# Side-chain swaps in a nanobody designed against a SKP1-like protein

The target is a SKP1-like protein from Rosoideae: MSKVVRLRSSNNEVFEAAECMITMSKTIRTMINRFQDDQVVIIPLERVDSKTLATVREWCENHVTKSTQKQHQFVEGLDVDVLLHLLNTANYLDMKELGDHMREAIAERAQRKALEEIDPRSFHATVF

The starting nanobody, numbered sequentially, is: EVQLVESGGGLVQAGGSLRLSCVASGIINDDELQAWYRQPPGNERDWVATIIGGFTISADSVKGRFTVSRDNAKNTLYLQMNSLEPEDTATYYCWDFDNGIWGQGTLVTVSS

Co-folded model of the target and the binder:
Amino acid sequence: MSKVVRLRSSNNEVFEAAECMITMSKTIRTMINRFQDDQVVIIPLERVDSKTLATVREWCENHVTKSTQKQHQFVEGLDVDVLLHLLNTANYLDMKELGDHMREAIAERAQRKALEEIDPRSFHATVF
Amino acid sequence: EVQLVESGGGLVQAGGSLRLSCVASGIINDDELQAWYRQPPGNERDWVATIIGGFTISADSVKGRFTVSRDNAKNTLYLQMNSLEPEDTATYYCWDFDNGIWGQGTLVTVSS
Repeated sequence: MSKVVRLRSSNNEVFEAAECMITMSKTIRTMINRFQDDQVVIIPLERVDSKTLATVREWCENHVTKSTQKQHQFVEGLDVDVLLHLLNTANYLDMKELGDHMREAIAERAQRKALEEIDPRSFHATVF
Repeated sequence: EVQLVESGGGLVQAGGSLRLSCVASGIINDDELQAWYRQPPGNERDWVATIIGGFTISADSVKGRFTVSRDNAKNTLYLQMNSLEPEDTATYYCWDFDNGIWGQGTLVTVSS
């Protein structure tokens, strides 16, 4: 049985760490490796609140299950300010794949908006 | 190694305009993701507008009134603010993603 790993958010809520977050975050893995086996480990994440951690967990679960359609829909449902926040969070948690995806999503949104301003009808051409 | 310095803030009457500048002192890639944020007195820092690869996107609260642009030759990010309202009163910060840095901010006060 592996040790119990918990995350403490910046707003002091404590959650059991999802396996996918441990796998994808070098920051979390580094902190875990500093503790002895068979202990309850609480990893303080002083720069990430509990709502943001839940959002990161959902992204991770979609990623590890290779659910490309779910991941696309999940990201499309987030406002740009949330994408930027997740990009900063990815730097803090050292989650390269999350960071790369958030940057790509922001770029796509900006490009799509520019196309809408030039010719909204070409953007809405029936494609499905 | 890269530093960001905002300028152009000040006191302006409602309905007026200001242009903010953010000068980078260092190497900045042409496709850099940069953004403007603002922090109203006593409140959290809010996203205002972003530029990435020559494309821009703005928060709904400033859409049509604020325009972000960049002059790569001068390493300068701009925020043109028109039709200012008292609710736009805040300290404005620029942000550079690749370097992970913020400027120190410039205060904008919009009076009635």

All structures here are computer models, and the effects on binding are predicted from them rather than measured.

1. The first variant combines S58D and F97R. The binder's Ser58 only grazes the target's Lys113, while Phe97, in CDR3, rests against the target's Leu87 and Arg103. After these swaps, the binder is predicted to bind far more loosely. It adopts a different pose, in which Arg97 forms a salt bridge with the target's Asp81 and Asp58 finds no steady partner. Replacing a nonpolar ring with a positive charge near Arg103 may unsettle the original fit, although the swaps are not separated.

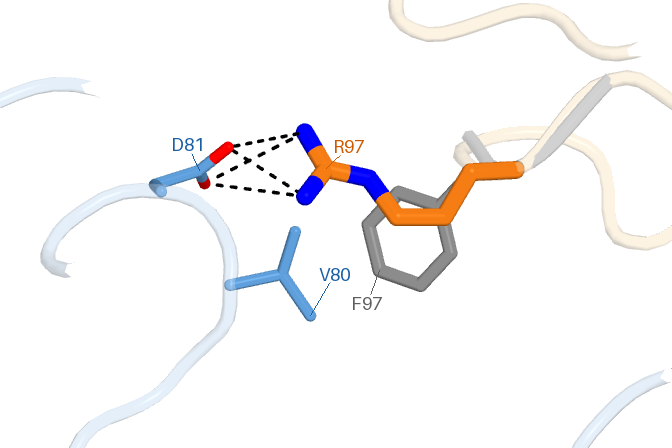
F97R near the target's Val80 and Asp81, with the old binder laid onto the new pose (old side chain gray, new one orange, target residues blue). Throughout, dashed lines are the polar contacts of just the one model drawn; a bond that most other predictions lack is treated as absent in the text.

2. I57L alters a CDR2 isoleucine that lies against the target's Val80, Arg109, Ala110 and Lys113. Looking at this swap, the predicted verdict on binding is favorable, and the variant becomes the current lead. Leu57 keeps the same partners, so the contacts alone do not explain the gain. Leucine branches farther from the backbone and may sit more comfortably among these side chains.

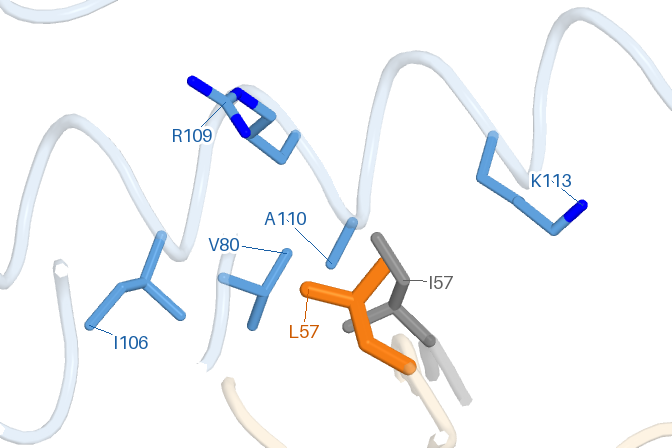
I57L beside the target's Val80, Ile106, Arg109, Ala110 and Lys113.

3. D31N and F97H come together. In the current lead, Asp31 of CDR1 has a backbone hydrogen bond with the target's Arg103, and Phe97 touches the target's Leu87 and Asn88. With both in place, the target is predicted to be engaged less well. Asn31 has no lasting contact, His97 retains only Leu87, and the binder's Ile52 shifts from Arg103 to Ile106. Either the lost hydrogen bond or the smaller, more polar ring could be responsible.

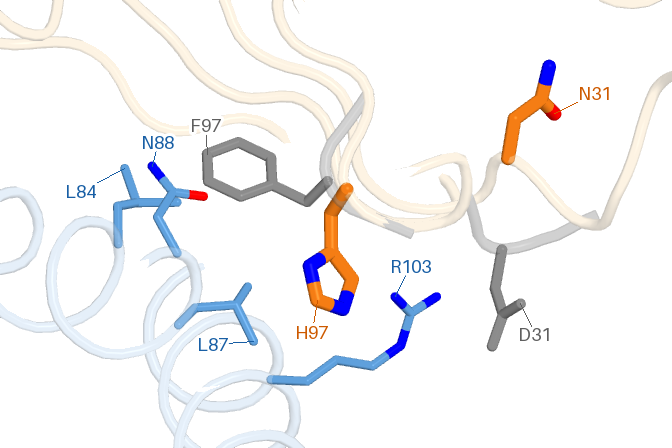
F97H and D31N with the target's Leu84, Leu87, Asn88 and Arg103.

4. L33T and L57D replace leucines of the binder: Leu33 meets the target's Ile106, and Leu57 covers Val80, Arg109, Ala110 and Lys113. After these swaps, binding is expected to be far weaker, and no reliable pose emerges. Both reduce nonpolar surface, so the blame cannot be divided. Aspartate might seem suited to the nearby arginine and lysine, but it would probably be partly buried against valine and alanine.

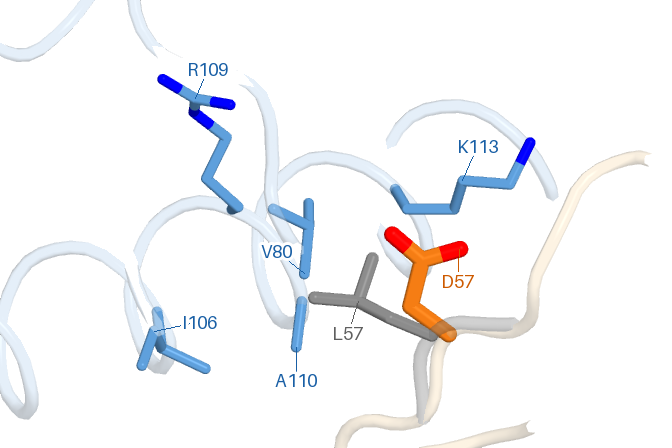
L57D laid onto the earlier design's pose, with the target's Val80, Ile106, Arg109, Ala110 and Lys113.

5. L57F alone puts an aromatic ring where the binder's leucine meets Val80, Arg109, Ala110 and Lys113. Here the predicted verdict is strongly unfavorable, and the model cannot place the binder with confidence. Since phenylalanine is also hydrophobic, the likely problem is shape: a broad, rigid ring may not fit the space that leucine fills.

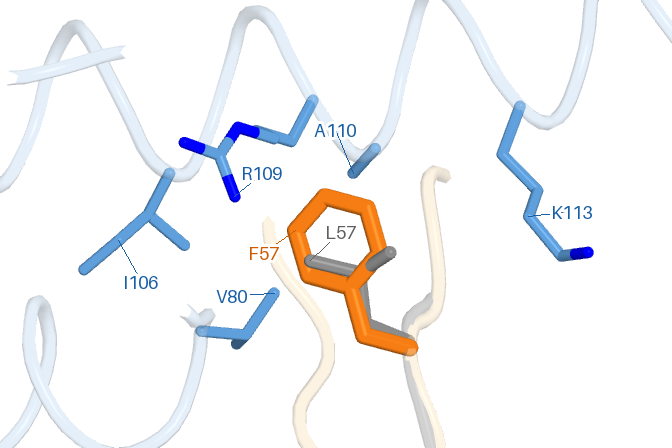
L57F laid onto the earlier design's pose, with the target's Val80, Ile106, Arg109, Ala110 and Lys113.

6. E32D is paired with F55I. The binder's Glu32 brushes the target's Arg103, and Phe55, in CDR2, lies along the target's Ala110, Gln111 and Ala114. With these swaps in place, modelled engagement is far worse than for the current lead. Asp32 remains marginal, while Ile55 loses Ala114. That small change hardly explains so large a drop; isoleucine's branch next to the backbone may suit the loop poorly, though E32D could also contribute.

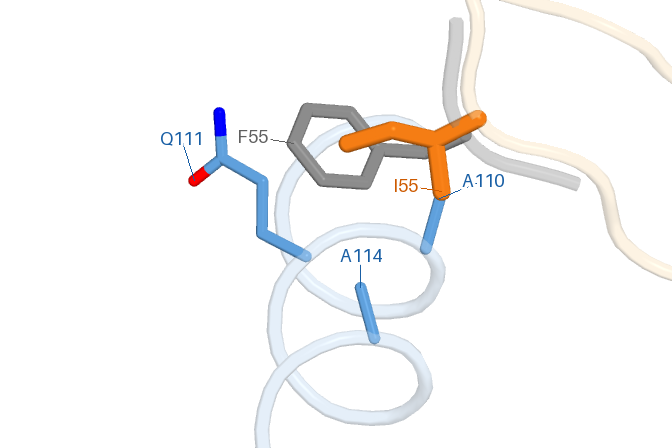
F55I beside the target's Ala110, Gln111 and Ala114.

7. G100F adds a side chain at a CDR3 glycine that has no steady contact with the target. After this swap, the binder is predicted to bind more tightly, and the variant becomes the current lead. Phe100 settles against the target's Asn88 and Asn91. The binder's Leu33 now reaches Leu84, and Phe97 gains a backbone hydrogen bond with Arg103, while Asp31 and Ile52 lose their contacts with that arginine. The ring probably helps by covering helix surface that glycine leaves unused.

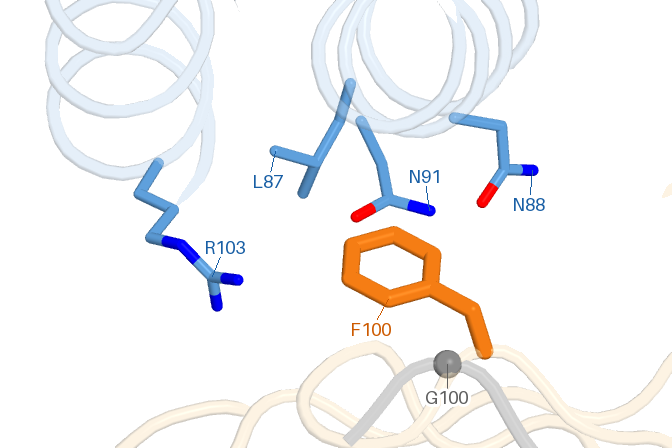
G100F with the target's Leu87, Asn88, Asn91 and Arg103.

8. F55L accompanies W95Y. The binder's Phe55 touches Ala110, Gln111 and Ala114, while Trp95, in CDR3, both leans on and hydrogen-bonds to the target's Asn88. For this pair, the computed verdict is favorable, and both swaps enter the current lead. Tyr95 preserves tryptophan's interactions, and Leu55 gives up Ala114. Elsewhere, the binder's Ile52 gains Ile106, Phe100 gains Leu87, and Asp98 forms a salt bridge with Arg103. Smaller side chains may let the loops seat more closely, but neither swap can be credited alone.

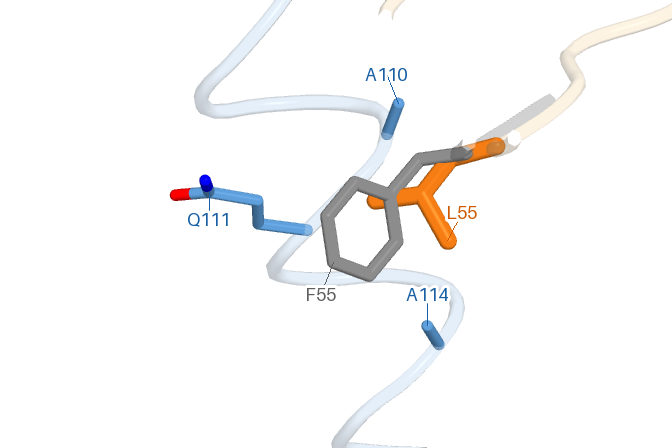
F55L beside the target's Ala110, Gln111 and Ala114.

9. F100N replaces the binder's ring that now spans Leu87, Asn88 and Asn91 with a small amide. With it in place, the target is predicted to be engaged worse than by the current lead. Asn100 merely skims Asn91, and both the Leu33 contact with Leu84 and the Phe97 backbone hydrogen bond disappear. These arrived with Phe100, suggesting that the ring also helps to position other binder residues.

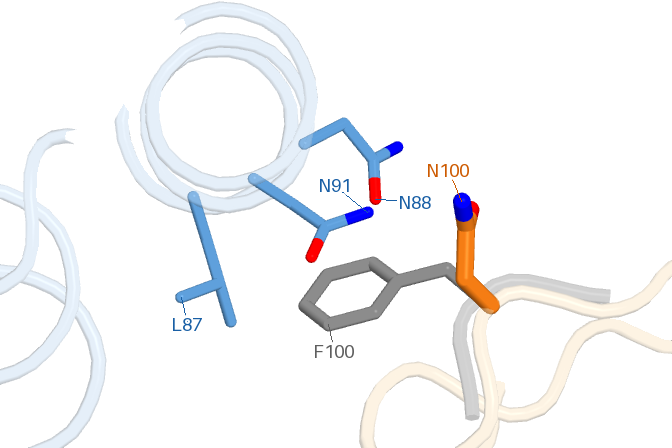
F100N with the target's Leu87, Asn88 and Asn91.

10. F100Y adds a hydroxyl to the same ring over Leu87, Asn88 and Asn91. After this swap, the binder is expected to bind much as before, and Phe100 is retained. Tyr100 keeps Asn91 and hydrogen-bonds to the target's Arg103, but no longer lies against Leu87 or Asn88. The polar gain appears to offset the lost packing.

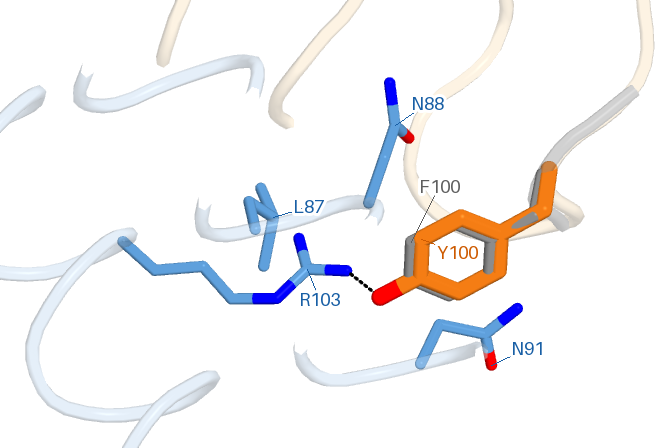
F100Y with the target's Leu87, Asn88, Asn91 and Arg103.

11. T56Y enlarges a CDR2 residue that has a backbone hydrogen bond with the target's Lys113. The predicted verdict is neutral, so threonine stays. Tyr56 makes only glancing contact with Lys113, while the binder's Leu55 reaches Ala114. Unlike the ring at position 100, this one seems to find little surface to cover.

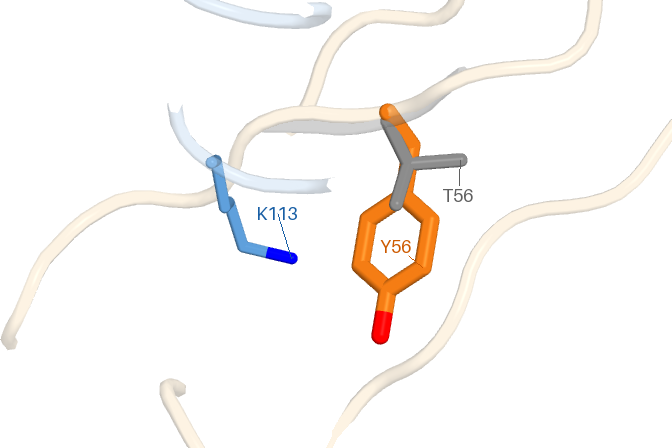
T56Y beside the target's Lys113.

12. D98N removes the charge from the CDR3 aspartate that forms a salt bridge with the target's Arg103. With asparagine in place, modelled engagement is about as good as before, and the current lead is unchanged. Asn98 hydrogen-bonds to the same arginine, suggesting that a polar partner suffices without a full charge.

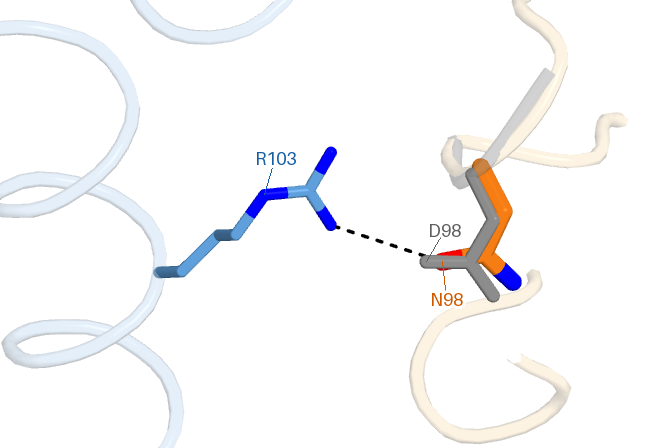
D98N beside the target's Arg103.

13. I52V shortens a CDR2 side chain resting on the target's Ile106 and Ala107. After this swap, predicted binding is about the same, and isoleucine is kept. Val52 holds Ala107 but loses Ile106. That contact may matter little, perhaps because the binder's Leu33 also covers Ile106.

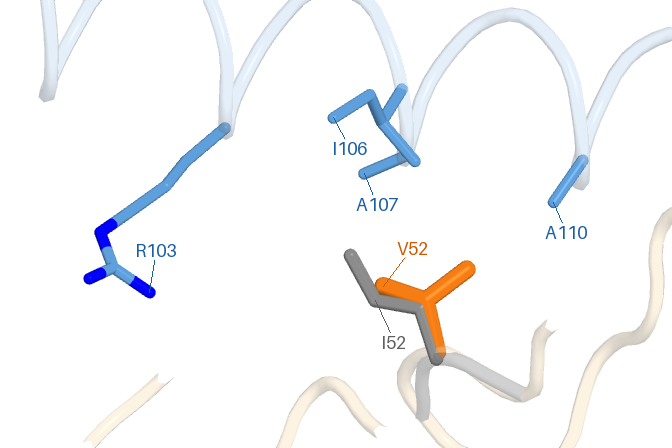
I52V with the target's Arg103, Ile106, Ala107 and Ala110.

14. L57I restores the starting residue where the binder's leucine meets Val80, Arg109, Ala110 and Lys113. Looking at this reversal, the computed verdict is neutral, and Leu57 remains. Ile57 retains only Val80 and Arg109, and the binder's Thr56 loses its hydrogen bond to Lys113. Leucine's earlier advantage therefore seems to depend on the surrounding residues, and fewer contacts need not mean weaker predicted binding.

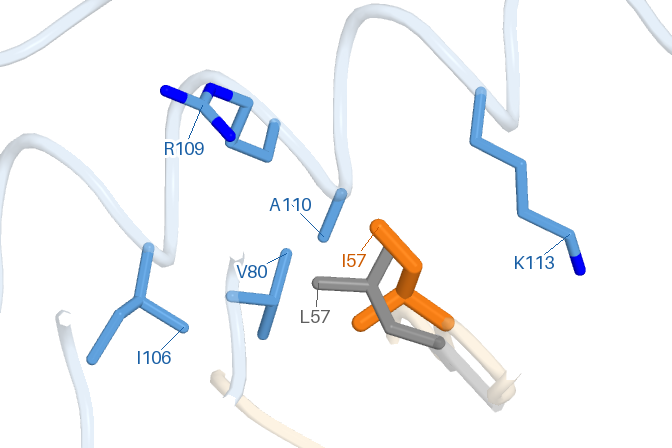
L57I beside the target's Val80, Ile106, Arg109, Ala110 and Lys113.

15. L55Y is combined with F100N. The binder's Leu55 touches Ala110 and Gln111, and Phe100 covers Leu87, Asn88 and Asn91. With both swaps in place, the target is predicted to be engaged less well than by the current lead. Tyr55 extends to Ala114, but Asn100 only brushes Asn88. The binder's Asp31 and Ile52 return to Arg103, while Ile52 leaves Ile106 and Phe97 loses its backbone hydrogen bond. F100N is the likelier cause, since it is unfavorable by itself.

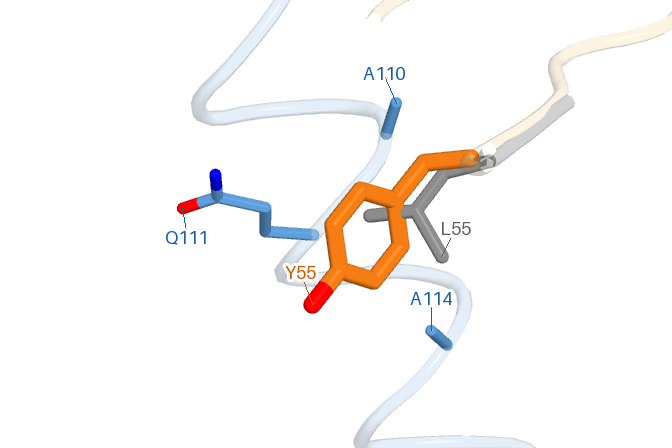
L55Y beside the target's Ala110, Gln111 and Ala114.

16. L55Y is next made alone, replacing the binder's leucine on Ala110 and Gln111. After this swap, the binder is predicted to bind about as before, and Leu55 is retained. Tyr55 adds Ala114, perhaps offsetting the loss of Ile52's contact with Ile106 and Thr56's hydrogen bond to Lys113. This supports attributing the previous variant's decline to F100N.

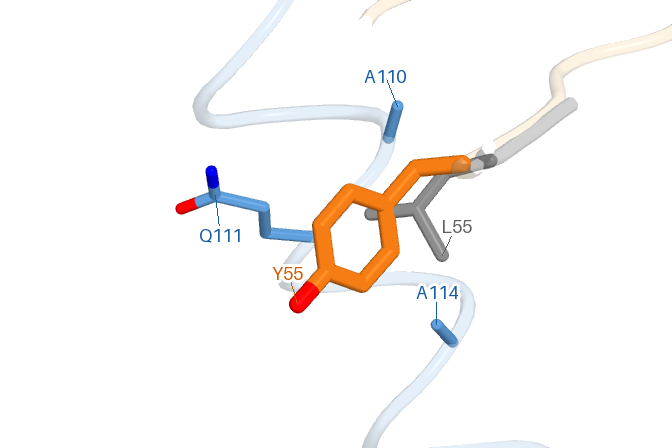
L55Y with the target's Ala110, Gln111 and Ala114.

17. L55V and Y95L shrink the binder's leucine on Ala110 and Gln111 and its tyrosine that rests on and hydrogen-bonds to Asn88. The predicted verdict is unfavorable, and neither swap is kept. Val55 reaches only Ala110, while Leu95 cannot form the side-chain hydrogen bond and scarcely meets Asn88. Either loss could account for the decline.

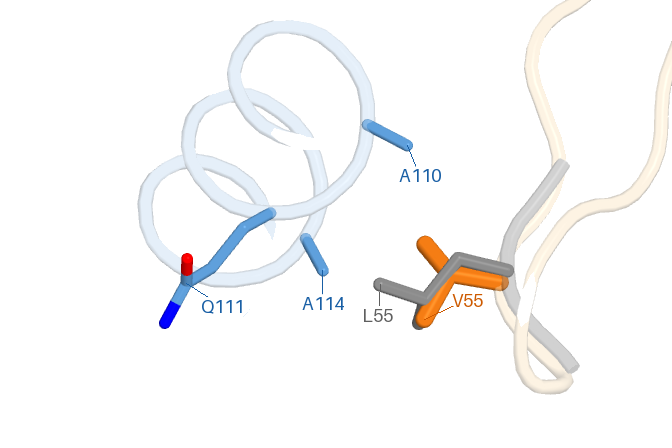
L55V beside the target's Ala110, Gln111 and Ala114.

The best design overall is variant 8, which carries F55L, I57L, W95Y and G100F. It has a confidently modelled interface and is predicted to bind far better than the starting nanobody.

Its sequence is: EVQLVESGGGLVQAGGSLRLSCVASGIINDDELQAWYRQPPGNERDWVATIIGGLTLSADSVKGRFTVSRDNAKNTLYLQMNSLEPEDTATYYCYDFDNFIWGQGTLVTVSS

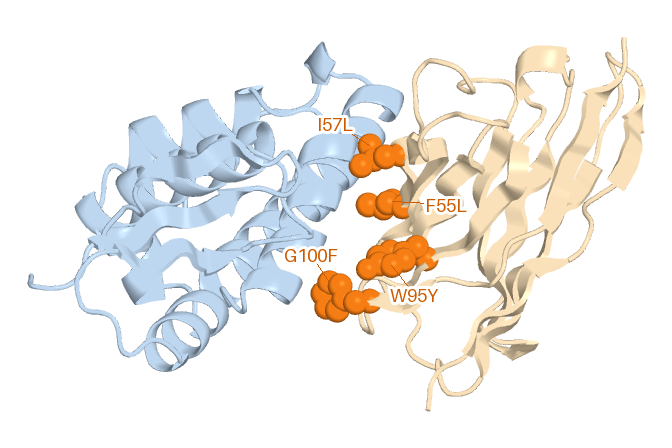
The final complex, with the target pale blue, the binder pale orange and the side chains that differ from the start as orange spheres.

The predictions favor a binder that lays well-fitted nonpolar side chains across the target's helices. At binder position 57, facing Val80, Arg109, Ala110 and Lys113, they favor leucine, with isoleucine comparable in the final setting. Position 100 is best served by phenylalanine or tyrosine near Asn91, and position 95 by an aromatic residue that can hydrogen-bond to Asn88. Phe97 over the target's Leu87, Leu33 on Leu84 and Ile106, and the unvaried framework Trp47 on Val80, Asp81 and Leu84 complete the core. There is more latitude elsewhere: leucine or tyrosine at 55, isoleucine or valine at 52, threonine or tyrosine at 56, and aspartate or asparagine at 98, opposite the target's Arg103.

The predictions most clearly discourage phenylalanine at 57 and asparagine or glycine at 100. On the weaker evidence of paired swaps, they also discourage polar or charged residues at 33, 57 and 97, isoleucine or valine at 55, and leucine at 95.